The target, a nonstructural protein from an unclassified member of the Microviridae, poses a problem of mixed chemistry. Its binding site spans strands, loops and helices, with oily side chains lying among charged groups and backbone atoms that can form hydrogen bonds. A binder has to cover the former while leaving the latter with partners, whether its own atoms or water.

Target sequence: MLSKLFGIYDSKVGAWLQPFYSQSVGSAERAIERLVADPEHNFCQYASDFTLFELGSFDDATGLHSMLSTPHSLGLFVNYKRRNLEETAVSRVSG

The binder is a 120-residue nanobody, starting from: EVQLVESGGGLVQAGGSLRLSCAASGFTISNKYMTWYRQAPGKEREWVAAIYSGGRTGYADSVKGRFTISRDNSKNTVYLQMNSLKPEDTAVYYCNVYENPSVENMKFYWGQGTQVTVSS

Here is the predicted structure of the unmutated complex.
């Protein structure tokens, strides 16, 4: 079974946070949406400084990683705040 | 349970020094992304310093050369050595850790903070 490896880059410091695994890009993105929705998290307060990246995959049958030659950007955390605001606005209008 | 407890704050005259401690429990600090932030009354929380999993450190421009972040894995504690303190350094100082035990539980944990007051 393959899992995907993700990273968070902090451009203010020029360094990476601890990487994490997820089964899909979608589940990683939903985790970021939750983090940026919490006003007490620095991810929310400094959402323009953090970027989500896909880094590679891990195969639990072989124990091997397959790393992308270049980290693939999935966007700034601030973009995930905008997704939440758009969803909230649509819900209010349609309700 | 992840807990962070800051200590070492107090009242100090300008030009003085303090060392803050952040004692961690519920996890091992080795190879963790750990940070110090500060917040003065009526202001936004400001990043101060970070120590990364590989031991690299980063500092805000306002404290570079005066403050040093370090960790002692044997005591499970992160430190902030603050030298040449200025009245502008007056704030509540918070220790922070990023944890990702699963995609469902990715978050920052904060300590309660310790007050630093620098008199002129």
């Amino acid at each position: 079974m393959l899992s995907k490896l993700f990273g968070i880059y902090d451009s203010k410091v020029g360094a990476w946070l601890q990487p994490f695994y997820s089964q899909s890009v979608g589940s990683a993105e939903r985790a970021i949406e939750r983090l940026v929705a919490d006003p007490e998290h620095n991810f929310c307060q400094y959402a323009s400084d953090f970027t989500l990246f896909e880094l590679g995959s891990f195969d639990d049958a072989t124990g091997l990683h397959s790393m992308l030659s270049t980290p693939h950007s999935l966007g700034l955390f601030v973009n995930y705040k905008r997704r939440n605001l758009e969803e909230t606005a649509v819900s209010r209008v349609s309700g | 349970e992840v807990q962070l407890v800051e200590s070492g704050g107090g009242l100090v005259q300008a030009g003085g020094s303090l060392r803050l401690s952040c004692a961690a429990s519920g996890f091992t600090i080795s190879n963790k992304y750990m940070t110090w932030y500060r917040q003065a009354p009526g202001k936004e929380r400001e990043w101060v310093a970070a120590i990364y999993s590989g031991g690299r450190t980063g500092y805000a421009d306002s404290v570079k050369g005066r403050f040093t972040i370090s960790r002692d894995n044997s005591k499970n504690t992160v430190y902030l050595q603050m030298n040449s303190l200025k009245p502008e350094d007056t704030a509540v100082y918070y220790c922070n850790v990023y944890e990702n035990p699963s995609v469902e539980n990715m978050k920052f944990y904060w300590g309660q903070g310790t007050q630093v007051t620098v008199s002129s």

Numbering runs sequentially along each chain, including the nanobody's three binding loops, CDR1 to CDR3. All structures and outcomes here are computed, with each edit's effect inferred from how a prediction rates the interface, and nothing is measured. Each trial edits the best design so far, called the reference, and is compared with it.

Q: What does Tyr33Ile do in CDR1?

A: Computed binding goes down. Tyr33 hydrogen bonds to target Asp10 and rests against target Leu17, whereas the isoleucine variant cannot be placed reliably on the target. Losing both the ring's reach and its hydroxyl is a plausible cause. The starting design remains the reference.

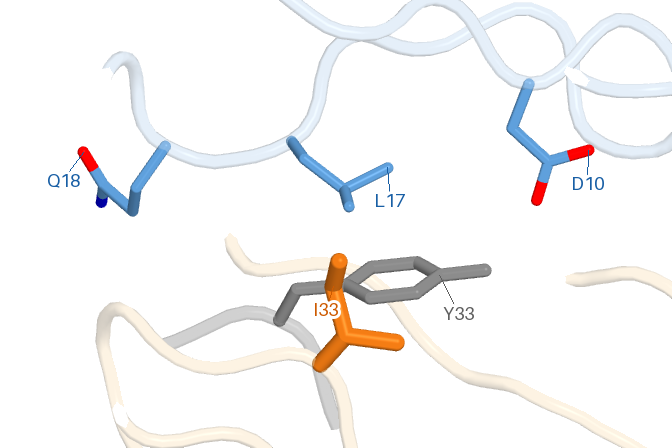
Tyr33Ile beside target Asp10, Leu17 and Gln18, with the old side chain gray, the new one orange and target residues blue. Throughout, dashed lines are the polar contacts of just the one model drawn; the text follows the consensus of the predictions, so the two can differ.

Q: How does Lys32Tyr in CDR1 fare together with Lys107Arg in CDR3?

A: Predicted binding is essentially unchanged, and neither edit is kept. Position 32 only grazes target Gln18 with either side chain. Lys107 lies against target His41 while arginine finds no lasting partner, which suggests that this contact matters little.

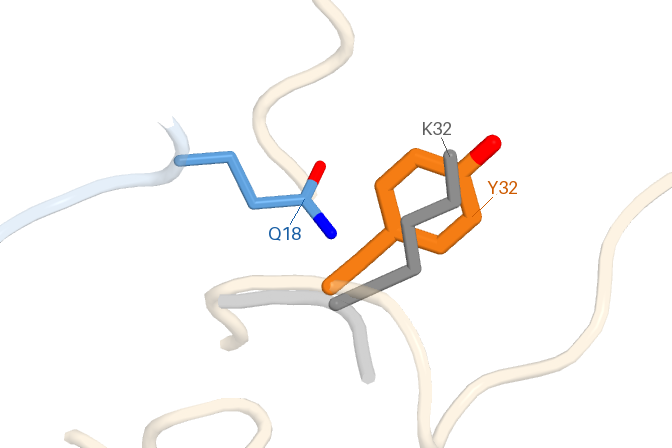
Lys32Tyr near target Gln18.

Q: What about Arg56Lys in CDR2 with Tyr98Phe in CDR3?

A: The pair is expected to enhance affinity. Arg56 has no regular partner, but lysine hydrogen bonds to the backbone of target Gly14 and leans on target Ala15. Phe98 retains the tyrosine's contacts with target Leu17 and Phe43 and its backbone hydrogen bond to target Gln18, while trading packing against Gln18 for target Leu35.

A ring without a hydroxyl may suit these oily neighbors better, though either edit could be responsible. Both enter the reference.

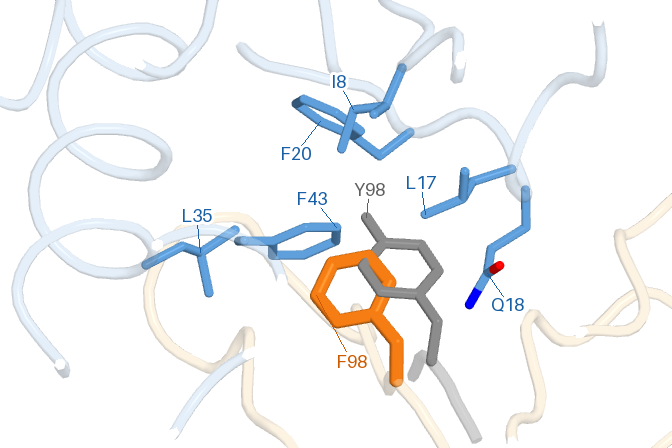
Tyr98Phe among target Ile8, Leu17, Gln18, Phe20, Leu35 and Phe43.

Q: What happens with Glu99Met and Pro101Leu, both in CDR3?

A: The variant scores level with the reference and is set aside. Neither position engages the target consistently, before or after, so the new hydrophobic side chains apparently have nothing to cover.

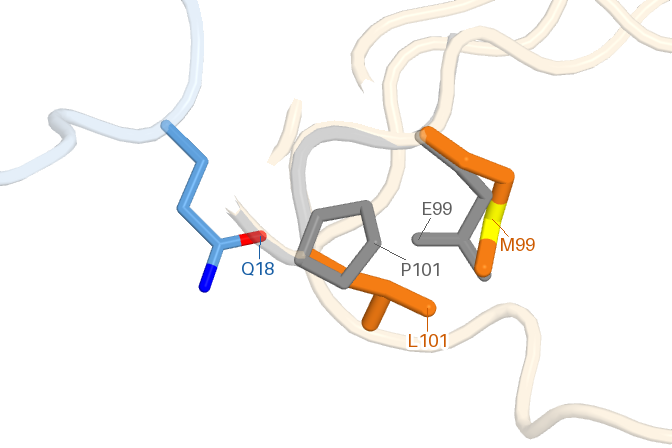
Pro101Leu and Glu99Met, shown with target Gln18.

Q: And the residue between them, with Asn100Ile?

A: Computed binding goes up sharply. In the reference, Asn100 lies against target Gln18 and hydrogen bonds to its backbone. Isoleucine gives up that bond, stays against Gln18 and reaches target Phe20. Elsewhere, binder Ser53 gains contact with target Leu17, binder Val103 with target Ser27, and binder Met106 with target Ala31.

A branched hydrocarbon is a natural neighbor for an aromatic ring, and it seems to help the whole binder settle in. Ile100 joins Lys56 and Phe98 in the reference.

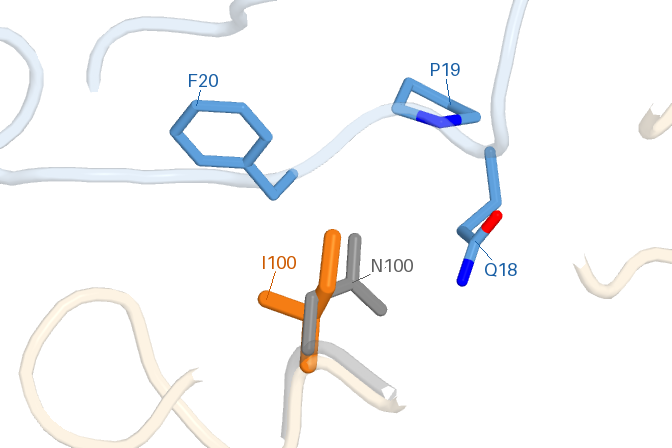
Asn100Ile beside target Gln18, Pro19 and Phe20.

Q: What does Lys32Tyr do by itself on this reference?

A: The predicted effect is negative, and the edit is dropped. Tyrosine still just brushes target Gln18, but binder Tyr33 loses its backbone hydrogen bond to that residue. Binder Ser53 also loses its backbone pairing with target Trp16 and its contact with target Leu17. The ring may disturb an arrangement particular to this reference, since the earlier variant containing it was neutral.

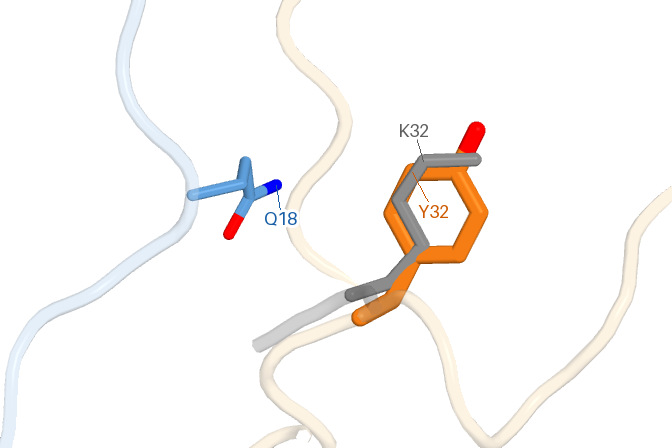
Lys32Tyr alongside target Gln18.

Q: How does Lys32Tyr fare with Glu104Asp in CDR3?

A: This variant scores below the reference and is not kept. Tyr32 again skims target Gln18, and the same contacts of binder Tyr33 and Ser53 vanish. Asp104 makes a glancing contact with target Arg34, where glutamate had no regular partner. The resemblance to Lys32Tyr alone points to the tyrosine as the likely cause.

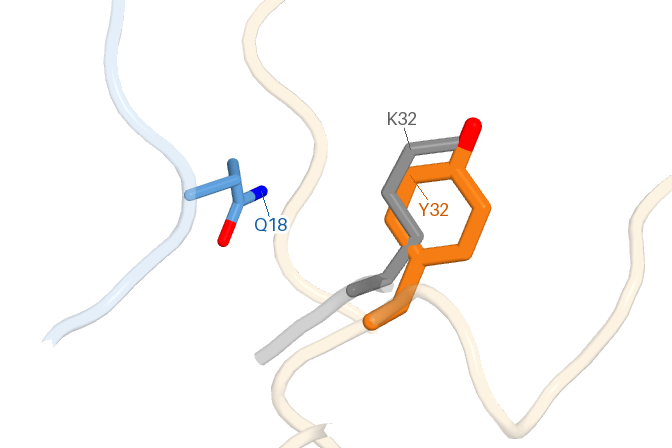
Lys32Tyr with target Gln18 nearby.

Q: What follows from Gly54Asn in CDR2?

A: The result is expected to be a weaker binder, so glycine stays. Gly54 makes only passing contact with target Trp16, as asparagine does with target Ala15. Next door, however, binder Ser53 lets go of target Trp16 and Leu17, and binder Tyr33 loses its backbone bond to target Gln18. Glycine's small size and flexibility may let the loop lie close to the target strand.

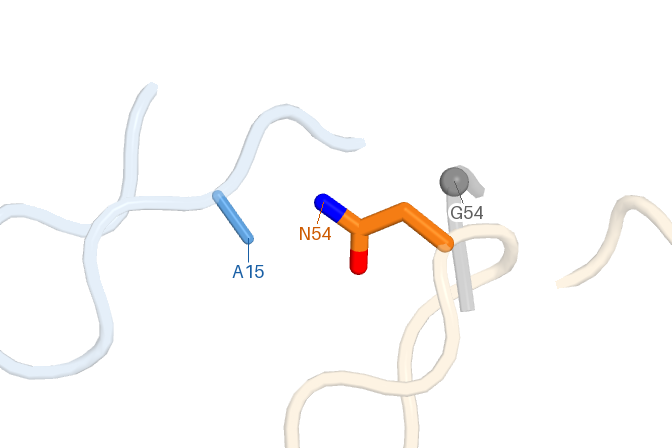
Gly54Asn next to target Ala15.

Q: What if Gly54Asn is combined with Glu99Met?

A: Computed binding goes down, and both edits are discarded. Met99 loses the glutamate's faint contact with target Gln18, while Asn54 again grazes target Ala15. Binder Tyr33 and Ser53 suffer the same losses as with Gly54Asn alone, which is probably enough to explain the outcome.

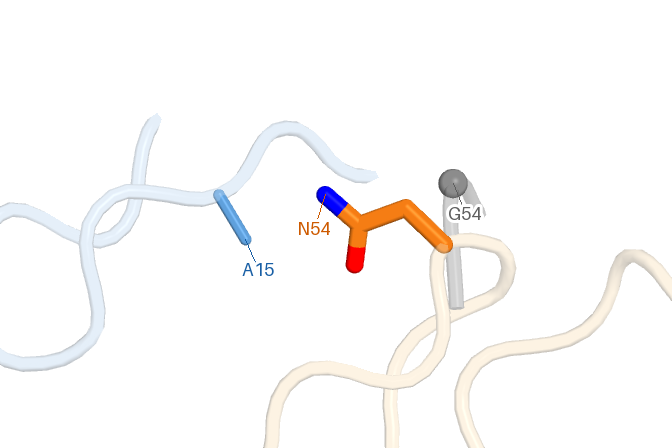
Gly54Asn, shown with target Ala15.

Q: How about Ile29Val in CDR1 with Glu104Asp?

A: No real change in affinity is predicted, and the reference stands. Position 29 stays clear of the target, while Asp104 forms a salt bridge with target Arg34. A new charge pair need not pay off, perhaps because both charges are already well served by water.

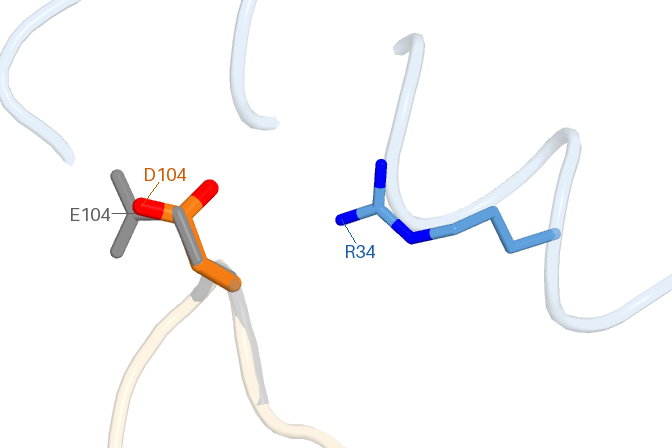
Glu104Asp and target Arg34.

Q: What comes of Ser53Asp in CDR2 with Phe108Thr in CDR3?

A: The variant scores far below the reference and is dropped. Asp53 loses the serine's backbone pairing with target Trp16 and its contact with target Leu17, merely brushing target Gln18. Phe108 spans target His41 and Phe43, but threonine reaches only His41. Binder Tyr33 also detaches from target Gln18, Asn42 and Phe43.

Either a charge beside leucine or a smaller side chain beside the aromatic rings could be costly, and this trial cannot separate them.

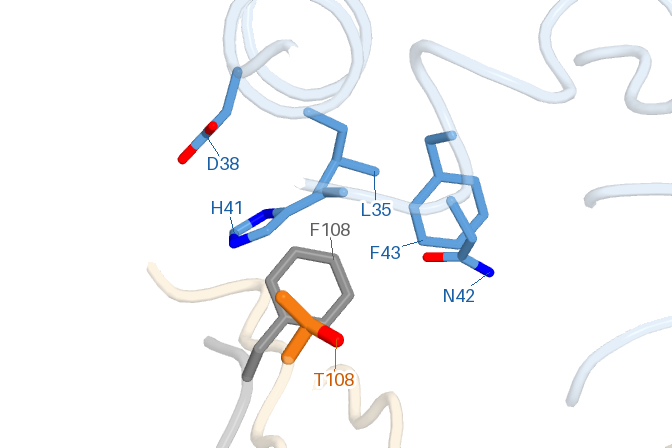
Phe108Thr near target Leu35, Asp38, His41, Asn42 and Phe43.

Q: What do Glu99Met and Lys107Arg do together?

A: Computed binding holds steady, and neither edit is adopted. Position 99 skims target Gln18 either way, and in this reference neither lysine nor arginine at 107 has a lasting target partner. Both positions look peripheral.

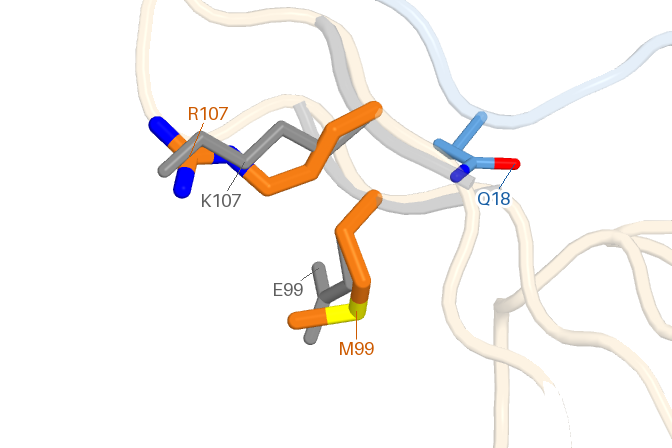
Glu99Met and Lys107Arg, shown with target Gln18.

Q: What is the effect of Tyr52Asn in CDR2 with Met106Ile in CDR3?

A: The pair is expected to reduce affinity greatly and is not kept. Tyr52 hydrogen bonds to target Asp10 and covers target Val13, Ala15, Trp16 and Leu17, of which asparagine retains only Ala15. Ile106 keeps target Ala31 and Leu35 but loses the methionine's contact with target Phe20.

Binder Tyr33 picks up the bond to Asp10 while leaving target Asn42 and Phe43. Both replacements have less reach, and either may contribute.

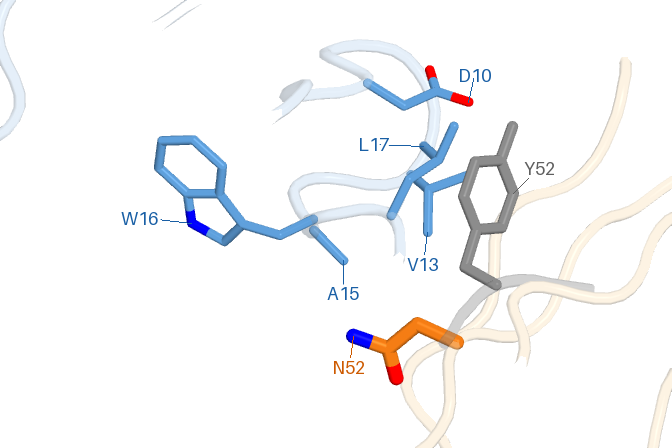
Tyr52Asn among target Asp10, Val13, Ala15, Trp16 and Leu17.

Q: What happens when Phe98Tyr and Phe108Tyr each add a hydroxyl in CDR3?

A: The predicted effect is strongly negative, so both phenylalanines stay. Tyr98 retains target Leu35 and Phe43 but loses target Leu17 and the backbone bond to target Gln18. Tyr108 keeps target His41, reaches Leu35 and hydrogen bonds to target Asp38, yet leaves Phe43. The hydroxyls may shift the rings out of their hydrophobic seats, although their individual costs are unknown.

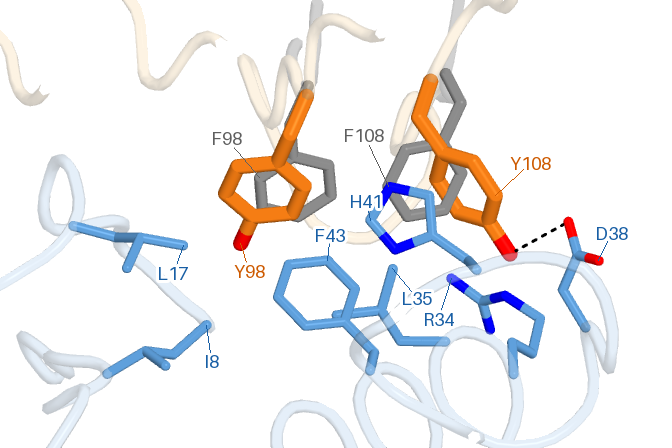
Phe98Tyr and Phe108Tyr with target Leu17, Leu35, Asp38, His41 and Phe43.

Q: How do Ser53Gln and Gly58Tyr fare in CDR2?

A: Computed binding goes down, and the reference is retained. Gln53 touches target Leu17 and Gln18 but lacks the serine's backbone pairing with target Trp16. Tyr58 lies against target Lys12 and Val13, where glycine only skimmed Val13, and binder Lys56 also gains a hold on Val13. The lost backbone bond may outweigh these additions, but neither edit is tested alone.

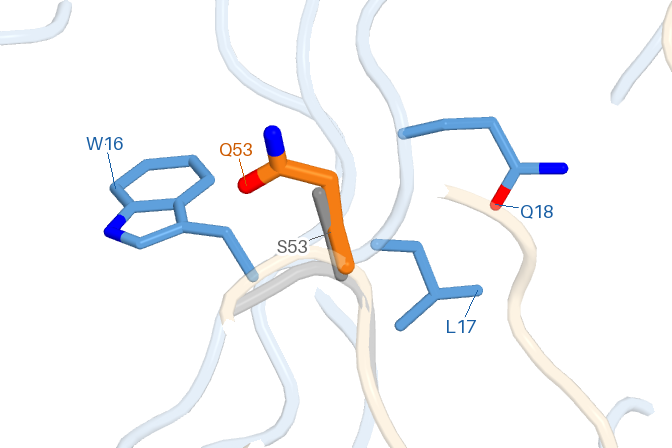
Ser53Gln beside target Trp16, Leu17 and Gln18.

Q: What about Tyr33Gly in CDR1 with Ser53Lys in CDR2?

A: This is expected to be a much weaker binder and is set aside. In the reference, Tyr33 lies against target Leu17 and Phe43 and hydrogen bonds to target Gln18 and Asn42, while Ser53 pairs with target Trp16. The variant has no dependable predicted position on the target. Removing the ring fits the result for Tyr33Ile, though the long, charged lysine may also interfere.

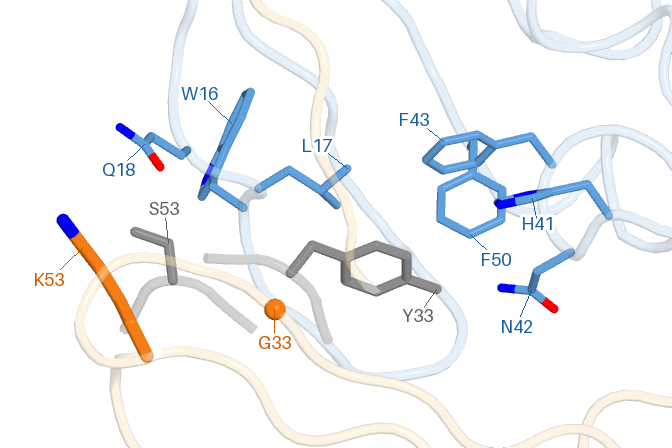
Tyr33Gly and Ser53Lys with target Trp16, Leu17, Gln18, Asn42 and Phe43.

Q: What do Tyr52His in CDR2 and Val103Ser in CDR3 bring?

A: Computed binding falls steeply, and neither is carried forward. Histidine, although aromatic, keeps only target Ala15 and loses the bond to target Asp10. Val103 rests against target Phe20, Ser22 and Ser27. Serine keeps Phe20, loses Ser27 and forms hydrogen bonds with target Tyr21, Ser22 and Arg34.

Despite those bonds, binder Tyr33 detaches from target Gln18, Asn42 and Phe43. The echo of Tyr52Asn suggests that the tyrosine matters, without clearing Val103Ser.

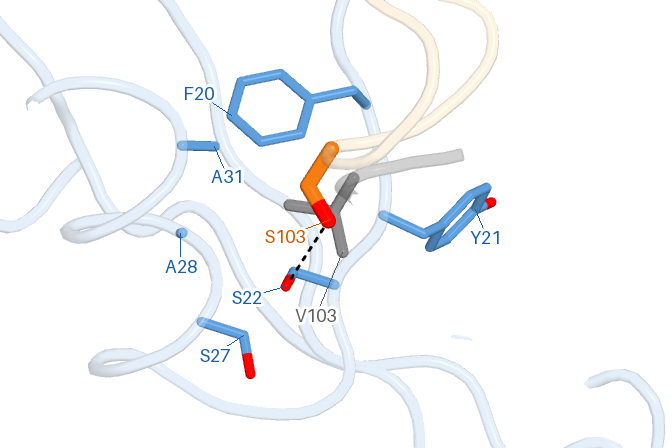
Val103Ser near target Phe20, Tyr21, Ser22 and Ser27.

Q: What does Phe108Leu do on its own?

A: It scores on a par with the reference, which keeps Phe108. Leucine preserves the contacts with target His41 and Phe43 and adds target Leu35. A sizeable hydrophobic side chain appears sufficient here, with or without a ring.

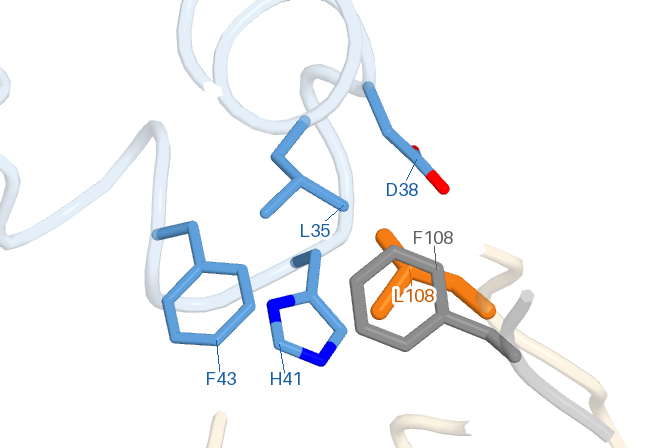
Phe108Leu beside target Leu35, Asp38, His41 and Phe43.

Q: How does Thr35Gln in CDR1 fare with Val103Met in CDR3?

A: The predicted effect is large and negative, and both edits are dropped. Gln35 hydrogen bonds to target Asn42, where threonine had no regular partner. Met103 keeps target Ser22 but exchanges target Phe20 and Ser27 for target Tyr21, and binder Ser53 loses its pairing with target Trp16. Either longer side chain might push the binder out of alignment.

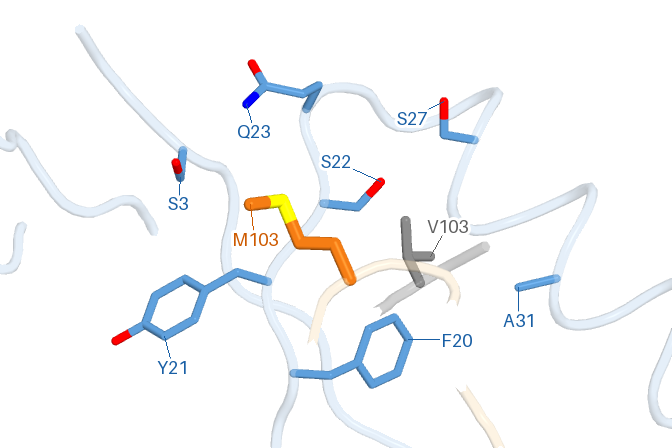
Val103Met among target Phe20, Tyr21, Ser22 and Ser27.

The best design overall carries Arg56Lys, Tyr98Phe and Asn100Ile. It is expected to be a much stronger binder than the starting nanobody, and its interface is predicted with confidence.

Final sequence: EVQLVESGGGLVQAGGSLRLSCAASGFTISNKYMTWYRQAPGKEREWVAAIYSGGKTGYADSVKGRFTISRDNSKNTVYLQMNSLKPEDTAVYYCNVFEIPSVENMKFYWGQGTQVTVSS

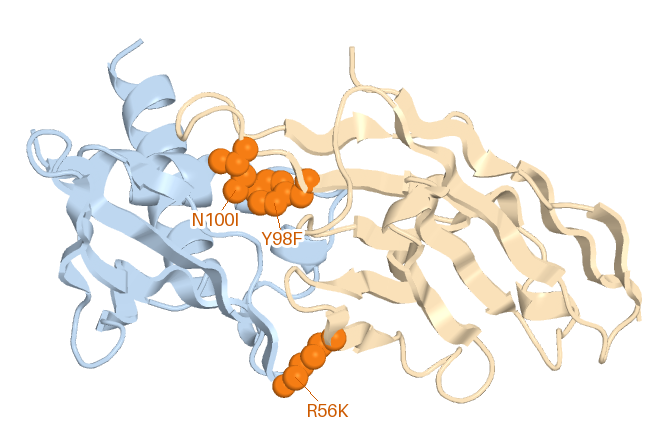
The final complex, with the target pale blue, the binder pale orange and side chains that differ from the start as orange spheres.

The predictions favor hydrophobic coverage of target Leu17, Phe20, Leu35 and Phe43. The clearest case is binder Ile100 beside Phe20. Phe98, compact Val103 and long Met106 complete this surface, although their evidence comes from paired edits. Position 108 accepts phenylalanine or leucine against target His41 and Phe43.

They also favor tyrosines at binder positions 33 and 52, which combine broad packing with hydrogen bonds to target Asn42 and Asp10, respectively. Small Ser53 and Gly54 appear to support backbone pairing with target Trp16, with Lys56 reaching target Gly14. From the framework, binder Tyr37, Arg45, Trp47 and Trp110 meet the target between Glu40 and Tyr46, though no trial edits them.

The predictions argue against shrinking Tyr33 or Tyr52, enlarging positions 53 and 54, placing tyrosine at 32 in this design, or adding hydroxyls at 98 and 108 together. The edits tried at 29, 99, 101, 104 and 107 show no computed benefit. On this target, an extra hydrogen bond or salt bridge seems to count for less than well-fitted hydrophobic side chains and intact backbone pairing.